Engineer: A protein surface that mixes oily, polar and charged groups poses a problem: covering it displaces water, and each buried polar group then needs a new partner. Our target is a ribbon-helix-helix domain-containing protein from Alphaproteobacteria, and the binder is an antibody Fv.

The target sequence is: MKKRSVTIHGHRTSISLEDPFWDSLNEIATKRGQSLASLITEIDKNRDGGLSSALRLFVFAELTQNDNG

The starting design is: VH: EVQLVQSGAEVKKPGSSVKVSCKASGGSDRIIIYSWVRQAPGQGLEWMGVIEADHGITNYAQKFQGRVTITADESTSTAYMELSSLRSEDTAVYYCARRDISPGDRIEFKYWGQGTLVTVSS VL: NFMLTQPHSVSESPGKTVTISCTRSSGSITSNSVQWYQQRPGSAPTTVIYDNNKRRSGVPDRFSGSIDSSSNSASLTISGLKTEDEADYYCQSYDSSTKEQVFGGGTKLTVL

In silico complex, binder last:
């Protein structure tokens, strides 16, 4: 578990996230052609609960969909 | 290269619960996904649910929602599936399966346990 | 939610080719990738095809997978059949609406 800083809506936000979840989040952002900060901002806007939990749920959903992307 | 060894066969009465264990040969620094799939005698495969091992994020098939609980203990590399309110229709072989998330490896049920026969009879 | 329909059984002689179909009842077969599993009697299933058409490491190249959008189906093709290929075969895909993994009913392959 590592703490990371990200800027969301002009404010630095501390995120505690494990390396494999963080790496997956970066890969998803890259595949979508958007910055990591932009992706996290979208997830943060729609979250119900803590940001780190929302990020893990998002990664879990993406990894288990097996879509033909 | 990951081995999954499940607990032994069980005989249960209707209305009781069963908890099947699935011990893996090792952990991983990757995201670990355990799944549970059952197979009634002479029948096909039926997906029950999935857990992300580190944070306990679960998703259950609606058919089993309210009766199934899937858990994982990363310190022992063991996943568990508990099924409550057992009926004769729950007689099946219960399999665990595992996937370690890595780039380019999209095999959903990559490693399988040997299966655990649960017989529900009065 | 959708179902995956497979023939109950297929049979063919050694050395020949067999195709096992897997038809999706609603929504497009192309929405989510299709996997194929082989299960020998008394054993756990093993993956033979994933991501529609990719073979798992160690699976012979005589096993292949394909998608047909017009019939809304996937197919597992086994050429050069061997007696060791006699098994049950299952297709599987993900249902985005229910968030569940869906298995086909299974096909018993007999090699005569």
């Amino acid at each position: 578990m590592k703490k990371r800083s990200v800027t969301i809506h002009g404010h630095r936000t501390s995120i505690s996230l494990e390396d494999p979840f963080w790496d997956s989040l970066n890969e998803i952002a890259t595949k979508r052609g958007q910055s990591l900060a932009s992706l996290i901002t979208e997830i943060d806007k729609n979250r119900d609960g803590g940001l780190s939990s929302a990020l893990r749920l998002f990664v879990f959903a993406e990894l288990t969909q097996n879509d033909n992307g | 290269e990951v081995q999954l060894v499940q607990s032994g066969a069980e005989v249960k009465k209707p209305g009781s619960s069963v908890k099947v264990s699935c011990k893996a040969s090792g952990g991983s620094d990757r995201i670990i996904i355990y799944s549970w799939v059952r197979q009634a005698p002479g029948q096909g495969l039926e997906w029950m649910g999935v857990i992300e091992a580190d944070h306990g994020i679960t998703n259950y098939a609606q058919k089993f929602q309210g009766r199934v609980t899937i858990t994982a203990d990363e310190s022992t590399s063991t996943a568990y599936m508990e099924l409550s309110s057992l009926r004769s229709e729950d007689t099946a072989v219960y399999y665990c399966a595992r996937r370690d998330i890595s780039p380019g490896d999209r095999i959903e049920f990559k490693y399988w346990g040997q299966g655990t026969l649960v017989t529900v009879s009065s | 939610n959708f179902m995956l329909t497979q023939p109950h059984s297929v049979s063919e002689s050694p050395g020949k080719t067999v195709t096992i179909s897997c038809t999706r009842s609603s929504g497009s077969i192309t929405s989510n990738s299709v996997q194929w599993y082989q299960q020998r009697p008394g054993s756990a299933p093993t993956t033979v095809i994933y991501d529609n058409n990719k073979r798992r490491s160690g699976v012979p190249d005589r096993f292949s997978g394909s998608i047909d959008s017009s019939s809304n189906s996937a197919s597992l093709t086994i050429s050069g059949l061997k007696t060791e290929d006699e098994a049950d075969y299952y297709c599987q895909s993900y249902d985005s609406s229910t968030k569940e993994q869906v298995f086909g009913g299974g096909t018993k392959l007999t090699v005569l």

Analyst: All structures and binding effects here are computed predictions, and experiments might show otherwise. HC and LC mark the binder's heavy and light chains, each numbered sequentially.

Engineer: The first round is HC E52W, in CDR-H2. The starting design has no reliable pose, so the glutamate's contacts are unknown. Is predicted binding better after this replacement, or not?

Analyst: It's worse, and the starting design remains the parent, the best so far on which each replacement is made. The variant's pose is also uncertain, so contacts cannot say whether lost charge or added bulk matters.

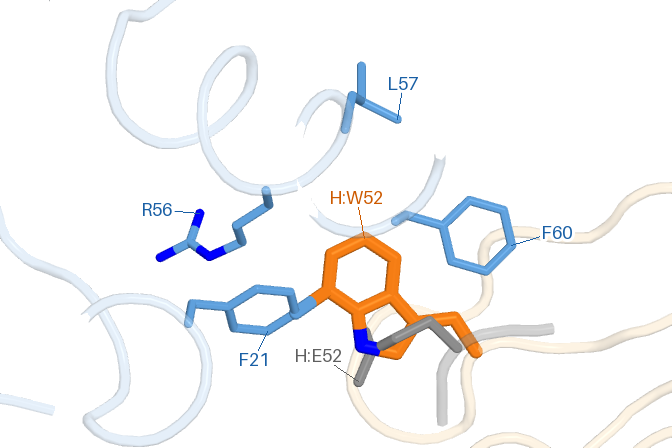
HC E52W with target F21, R56, L57 and F60; in close-ups the old side chain is gray, the new one orange and target residues blue. Dashes in these pictures mark polar contacts in a single prediction; some don't hold up in repeat predictions, and the text doesn't count them.

Engineer: HC H55, in the same loop, has no assignable partners either. Is HC H55N likely to gain or lose affinity?

Analyst: Likely to lose it. No dependable pose emerges. Asparagine can still hydrogen bond, so perhaps the histidine ring's shape or reach matters.

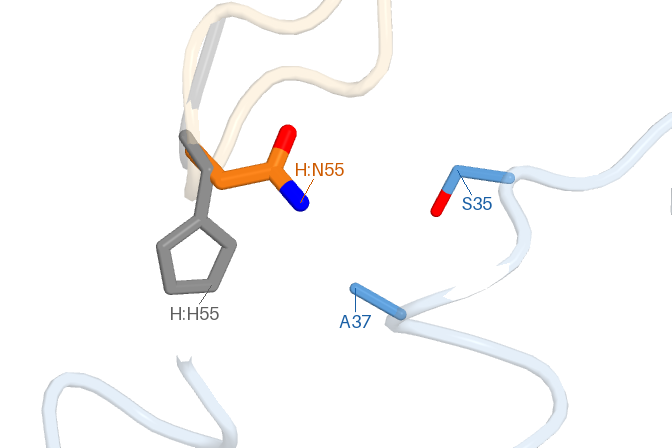
HC H55N with target S35 and A37, the old binder laid onto the new pose.

Engineer: LC Y94Q exchanges a CDR-L3 tyrosine, its contacts unknown, for a flexible amide. Is modelled binding enhanced?

Analyst: No, essentially unaltered, so the tyrosine stays. The placement remains uncertain and offers no explanation for this tolerance.

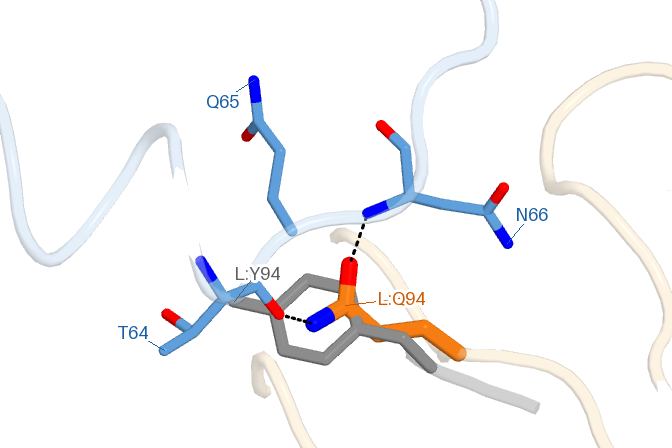
LC Y94Q with target T64, Q65 and N66.

Engineer: Back at the unplaced histidine, is predicted binding better after HC H55R, or not?

Analyst: It's worse, again without a trustworthy pose. Arginine is longer and positively charged, whereas histidine is mostly neutral, and either difference could be unwelcome.

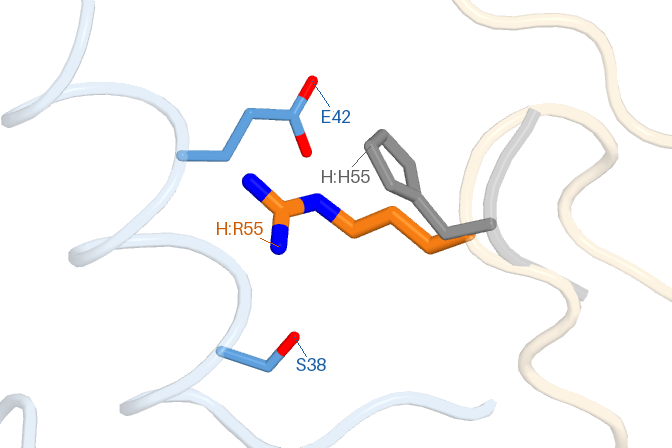
HC H55R with target S38 and E42, the old binder superposed on the new pose.

Engineer: HC I31 lies in CDR-H1, with no established contacts. Assess whether HC I31L is likely to gain or lose affinity.

Analyst: Likely to lose affinity. The complex stays unresolved, but these side chains are isomers, which suggests that the position of the branch matters.

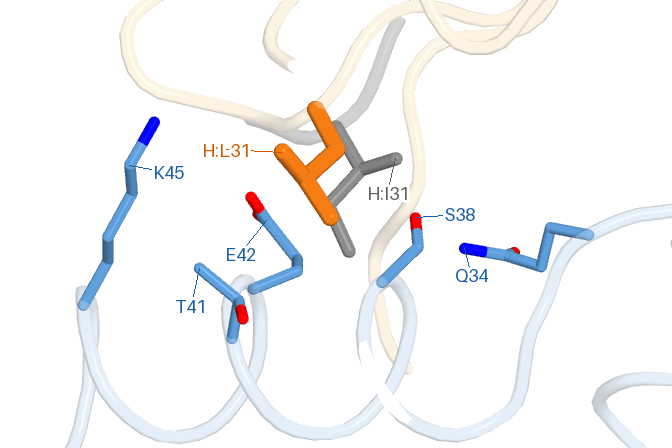
HC I31L with target Q34, S38, T41, E42 and K45, the old binder laid onto the new pose.

Engineer: The partners of LC T30, in CDR-L1, are likewise unknown. Does LC T30N enhance predicted binding?

Analyst: No, it is about the same, and the parent keeps threonine. The variant does show a backbone hydrogen bond between LC N30 and target N68. Such a bond need not depend on the side chain, which may be why asparagine offers no advantage.

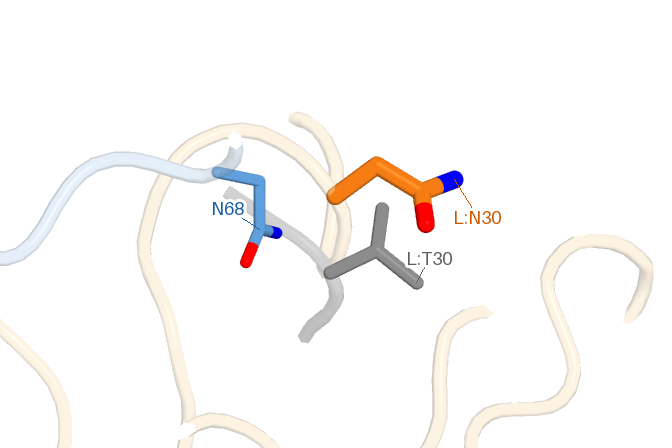
LC T30N with target N68.

Engineer: HC E52S puts a small hydroxyl side chain in place of the glutamate we cannot yet position. Is computed binding better, or not?

Analyst: It's worse, and the pose is still unsettled. Since both a larger and a smaller neutral residue lose ground, glutamate's charge or length may be useful.

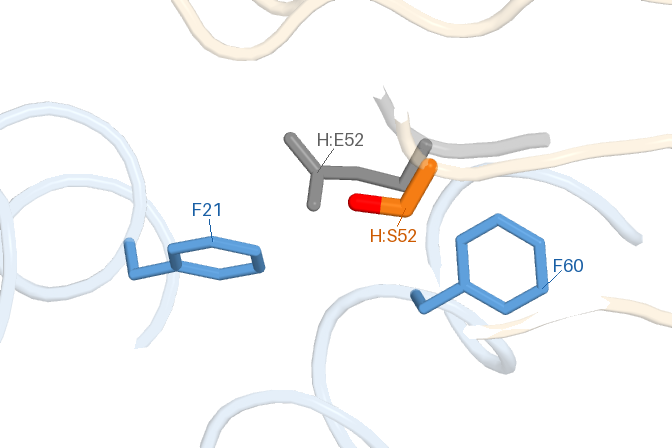
HC E52S with target F21 and F60.

Engineer: HC I57 is another CDR-H2 residue without defined contacts. Is HC I57V likely to gain or lose affinity?

Analyst: Likely to lose it. Valine is a carbon shorter and might bury less nonpolar surface, though there is no firm pose to support that.

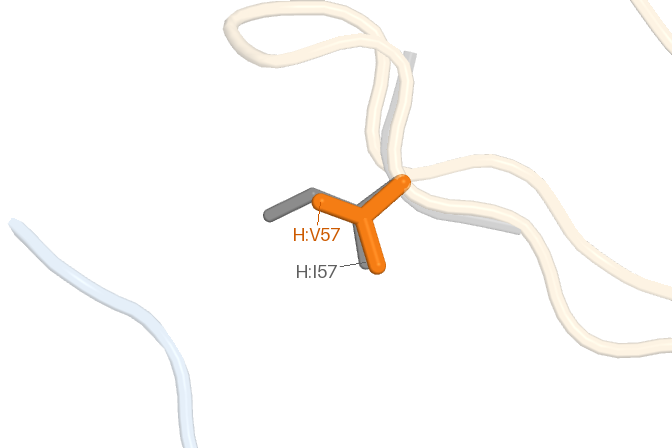
HC I57V, the old binder laid onto the new pose, with no target residue near enough to draw.

Engineer: With the histidine's partners still undetermined, is predicted binding enhanced by HC H55D?

Analyst: No, diminished, and the placement is again unreliable. An amide, a base and an acid all fall short, which points toward something particular to the ring rather than a simple charge preference.

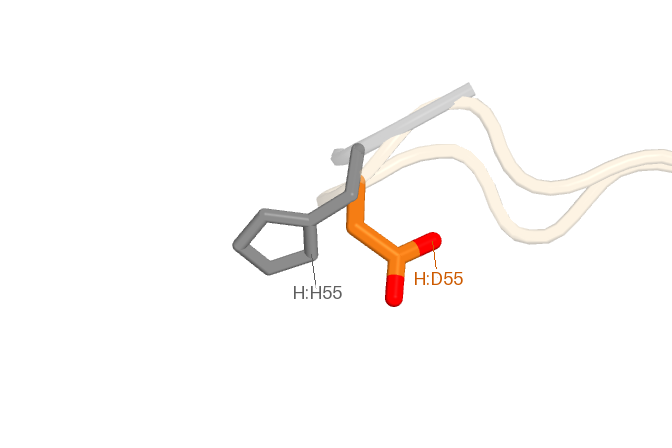
HC H55D, the old binder superposed on the new pose, with no target residue in drawing range.

Engineer: Next door in CDR-H2 is HC D54, also without known contacts. Is predicted binding better after HC D54S, or not?

Analyst: Better, yes, and this variant becomes the parent. It has a credible pose, in which HC S54 just grazes target F21. So light a contact suggests that the benefit comes from removing aspartate, whose charge would be poorly suited to the neighborhood of an aromatic ring and the acidic target E18.

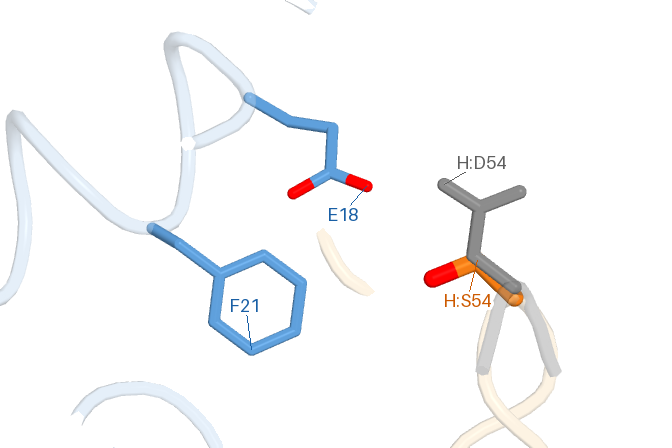
HC D54S with target E18 and F21.

Engineer: In this parent, HC D29 of CDR-H1 only brushes target P20. Assess whether HC D29V is likely to gain or lose affinity.

Analyst: Likely to lose a great deal, and the pose becomes uncertain again. That faint contact cannot explain so large a drop. Aspartate may support the loop's shape or face water, roles that suit valine poorly.

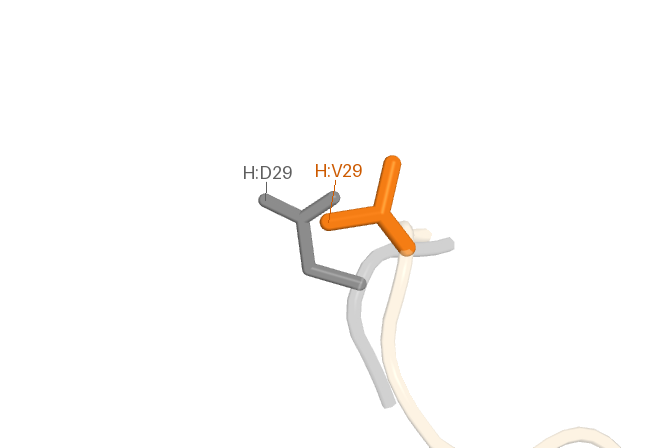
HC D29V, with no target residue close enough to draw.

Engineer: HC D29F puts an aromatic ring where that aspartate skims target P20. Is modelled binding enhanced?

Analyst: No, greatly diminished, with no dependable pose. Aromatic rings often stack against proline, but both hydrophobic replacements fare badly here, so this position probably needs polarity.

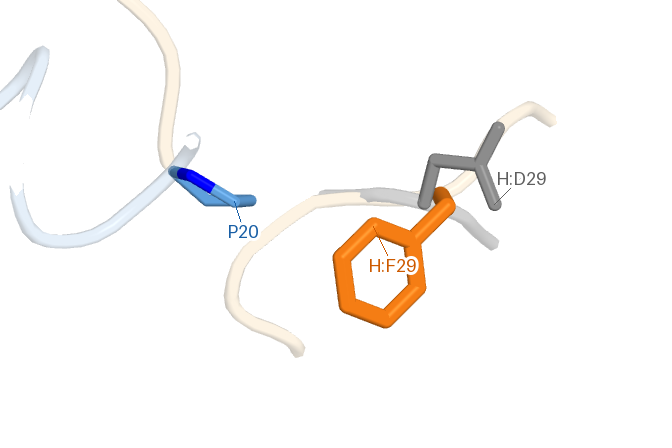
HC D29F with target P20.

Engineer: HC I101, in CDR-H3, rests against target L63. Is predicted binding better after HC I101V, or not?

Analyst: Better, yes, and it joins HC D54S in the parent. Valine still meets target L63, while HC I33 shifts from target F60 to L63. LC N32 gains a backbone hydrogen bond to target N68, and LC Q101 loses its hydrogen bond to target N66. The smaller side chain may let the surfaces settle together differently while preserving the hydrophobic contact.

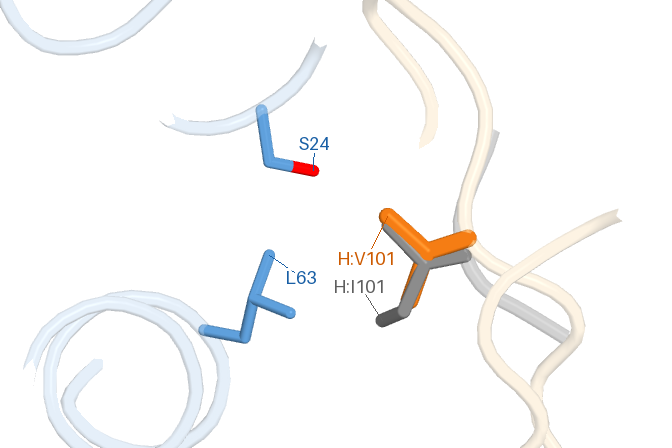
HC I101V with target S24 and L63.

Engineer: HC D29 still has only a glancing contact with target P20. Is HC D29N likely to gain or lose affinity?

Analyst: Likely neither; affinity probably holds, and aspartate stays. Asparagine touches target P20 just as lightly. Set beside valine and phenylalanine, this suggests that a small polar side chain matters more than the charge.

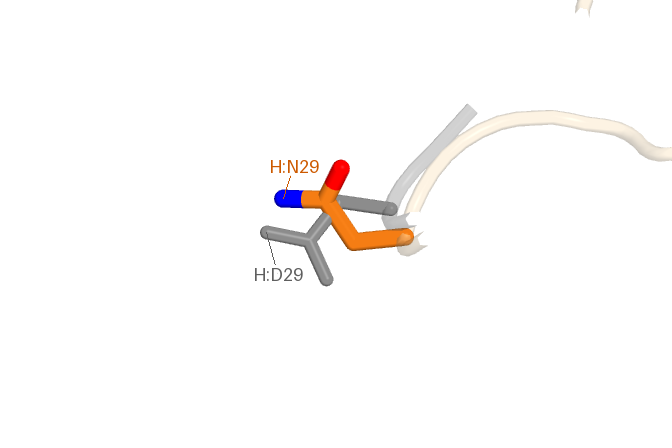
HC D29N, with no target residue within drawing distance.

Engineer: HC I33, in CDR-H1, now lies against target L63. Is predicted binding enhanced by HC I33L?

Analyst: Yes, enhanced, and the replacement is carried forward. Leucine sits against target F60, the partner this position lost with HC I101V. Branching farther from the backbone may let it fit that ring better, while HC V101 covers target L63.

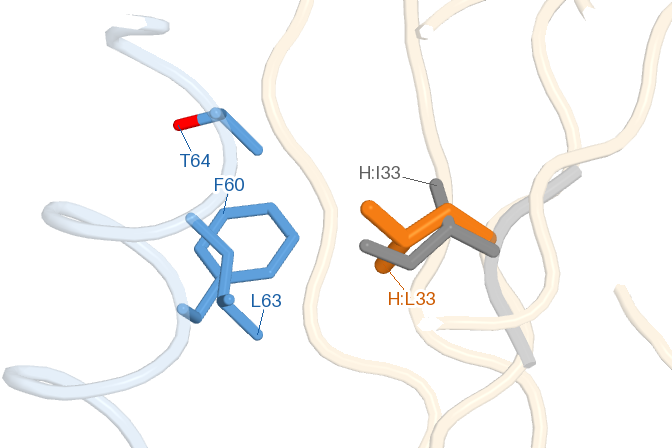
HC I33L with target F60, L63 and T64.

Engineer: LC N32, in CDR-L1, hydrogen bonds to the backbone of target Q65. Is computed binding better after LC N32K, or not?

Analyst: Better, yes, so lysine enters the parent. It hydrogen bonds to target Q65 and forms a salt bridge with target D67. Nearby, LC Y94 gains contact with target N66, and LC Q101 recovers its hydrogen bond to that residue. Lysine's reach and positive charge plausibly suit this acidic tail and help hold it against the light chain.

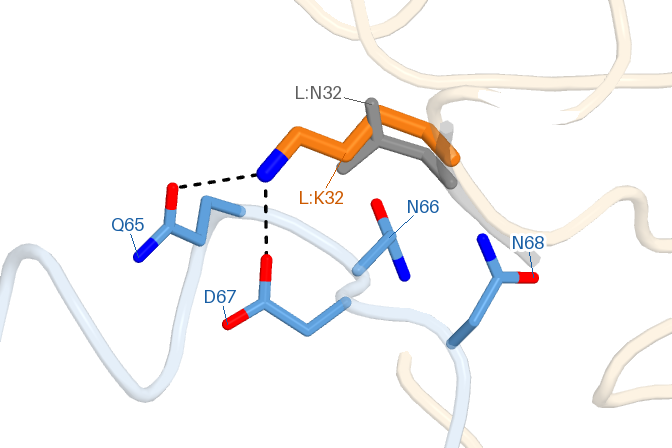
LC N32K with target Q65, N66, D67 and N68.

Engineer: HC R99, in CDR-H3, hydrogen bonds to the backbone of target L63. Assess whether HC R99T is likely to gain or lose affinity.

Analyst: Likely to lose affinity, so arginine stays. Threonine makes no lasting contact with the target, and a new backbone hydrogen bond between LC K32 and target N68 does not make up the difference. Threonine is probably too short to reach the carbonyl near the end of the target's helix.

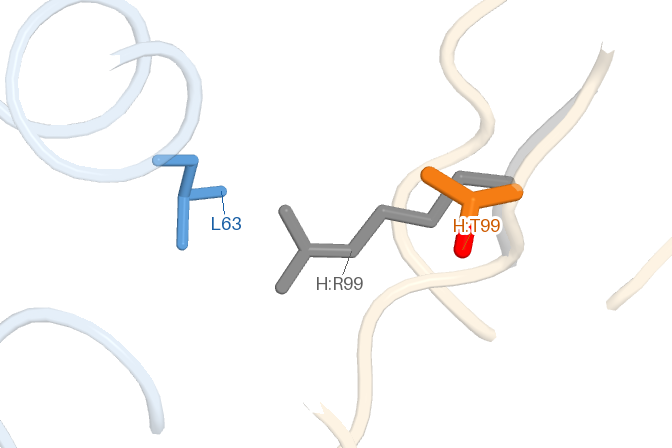
HC R99T with target L63.

Engineer: Which design comes out best overall?

Analyst: The one carrying HC I33L/D54S/I101V and LC N32K. It is predicted to bind far better than the start, and its interface is modelled with confidence.

Its sequence is: VH: EVQLVQSGAEVKKPGSSVKVSCKASGGSDRIILYSWVRQAPGQGLEWMGVIEASHGITNYAQKFQGRVTITADESTSTAYMELSSLRSEDTAVYYCARRDVSPGDRIEFKYWGQGTLVTVSS VL: NFMLTQPHSVSESPGKTVTISCTRSSGSITSKSVQWYQQRPGSAPTTVIYDNNKRRSGVPDRFSGSIDSSSNSASLTISGLKTEDEADYYCQSYDSSTKEQVFGGGTKLTVL

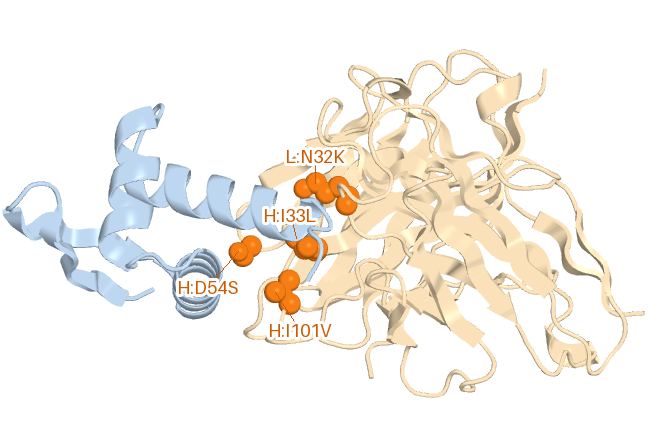
The whole final complex, with the target pale blue, the binder pale orange and side chains that differ from the start as orange spheres.

Engineer: What does this target want from a binder?

Analyst: The predictions favor closely fitted aliphatic side chains over its helices. HC L33, V50 and I57 gather around target F60, joined by HC E52 and N59. HC V101 meets target L63, and HC I31 spans target P20, F21 and L63. Shape appears to count: isoleucine is preferred at HC 31 and 57, leucine at HC 33 and valine at HC 101.

Around that patch, they favor polar groups with suitable reach. HC H55 hydrogen bonds to target E18 and R56, and HC R99 reaches the backbone of target L63. The light chain holds the target's tail, with a positive LC K32 at target D67 and support from LC T30, S33, N52, Y94 and Q101 along target T64 to N68.

They also favor a small neutral residue at HC 54 and a small polar one at HC 29. They argue against aspartate at HC 54, the replacements tried at HC E52 and H55, shortening HC R99 and, most strongly, a hydrophobic side chain at HC 29.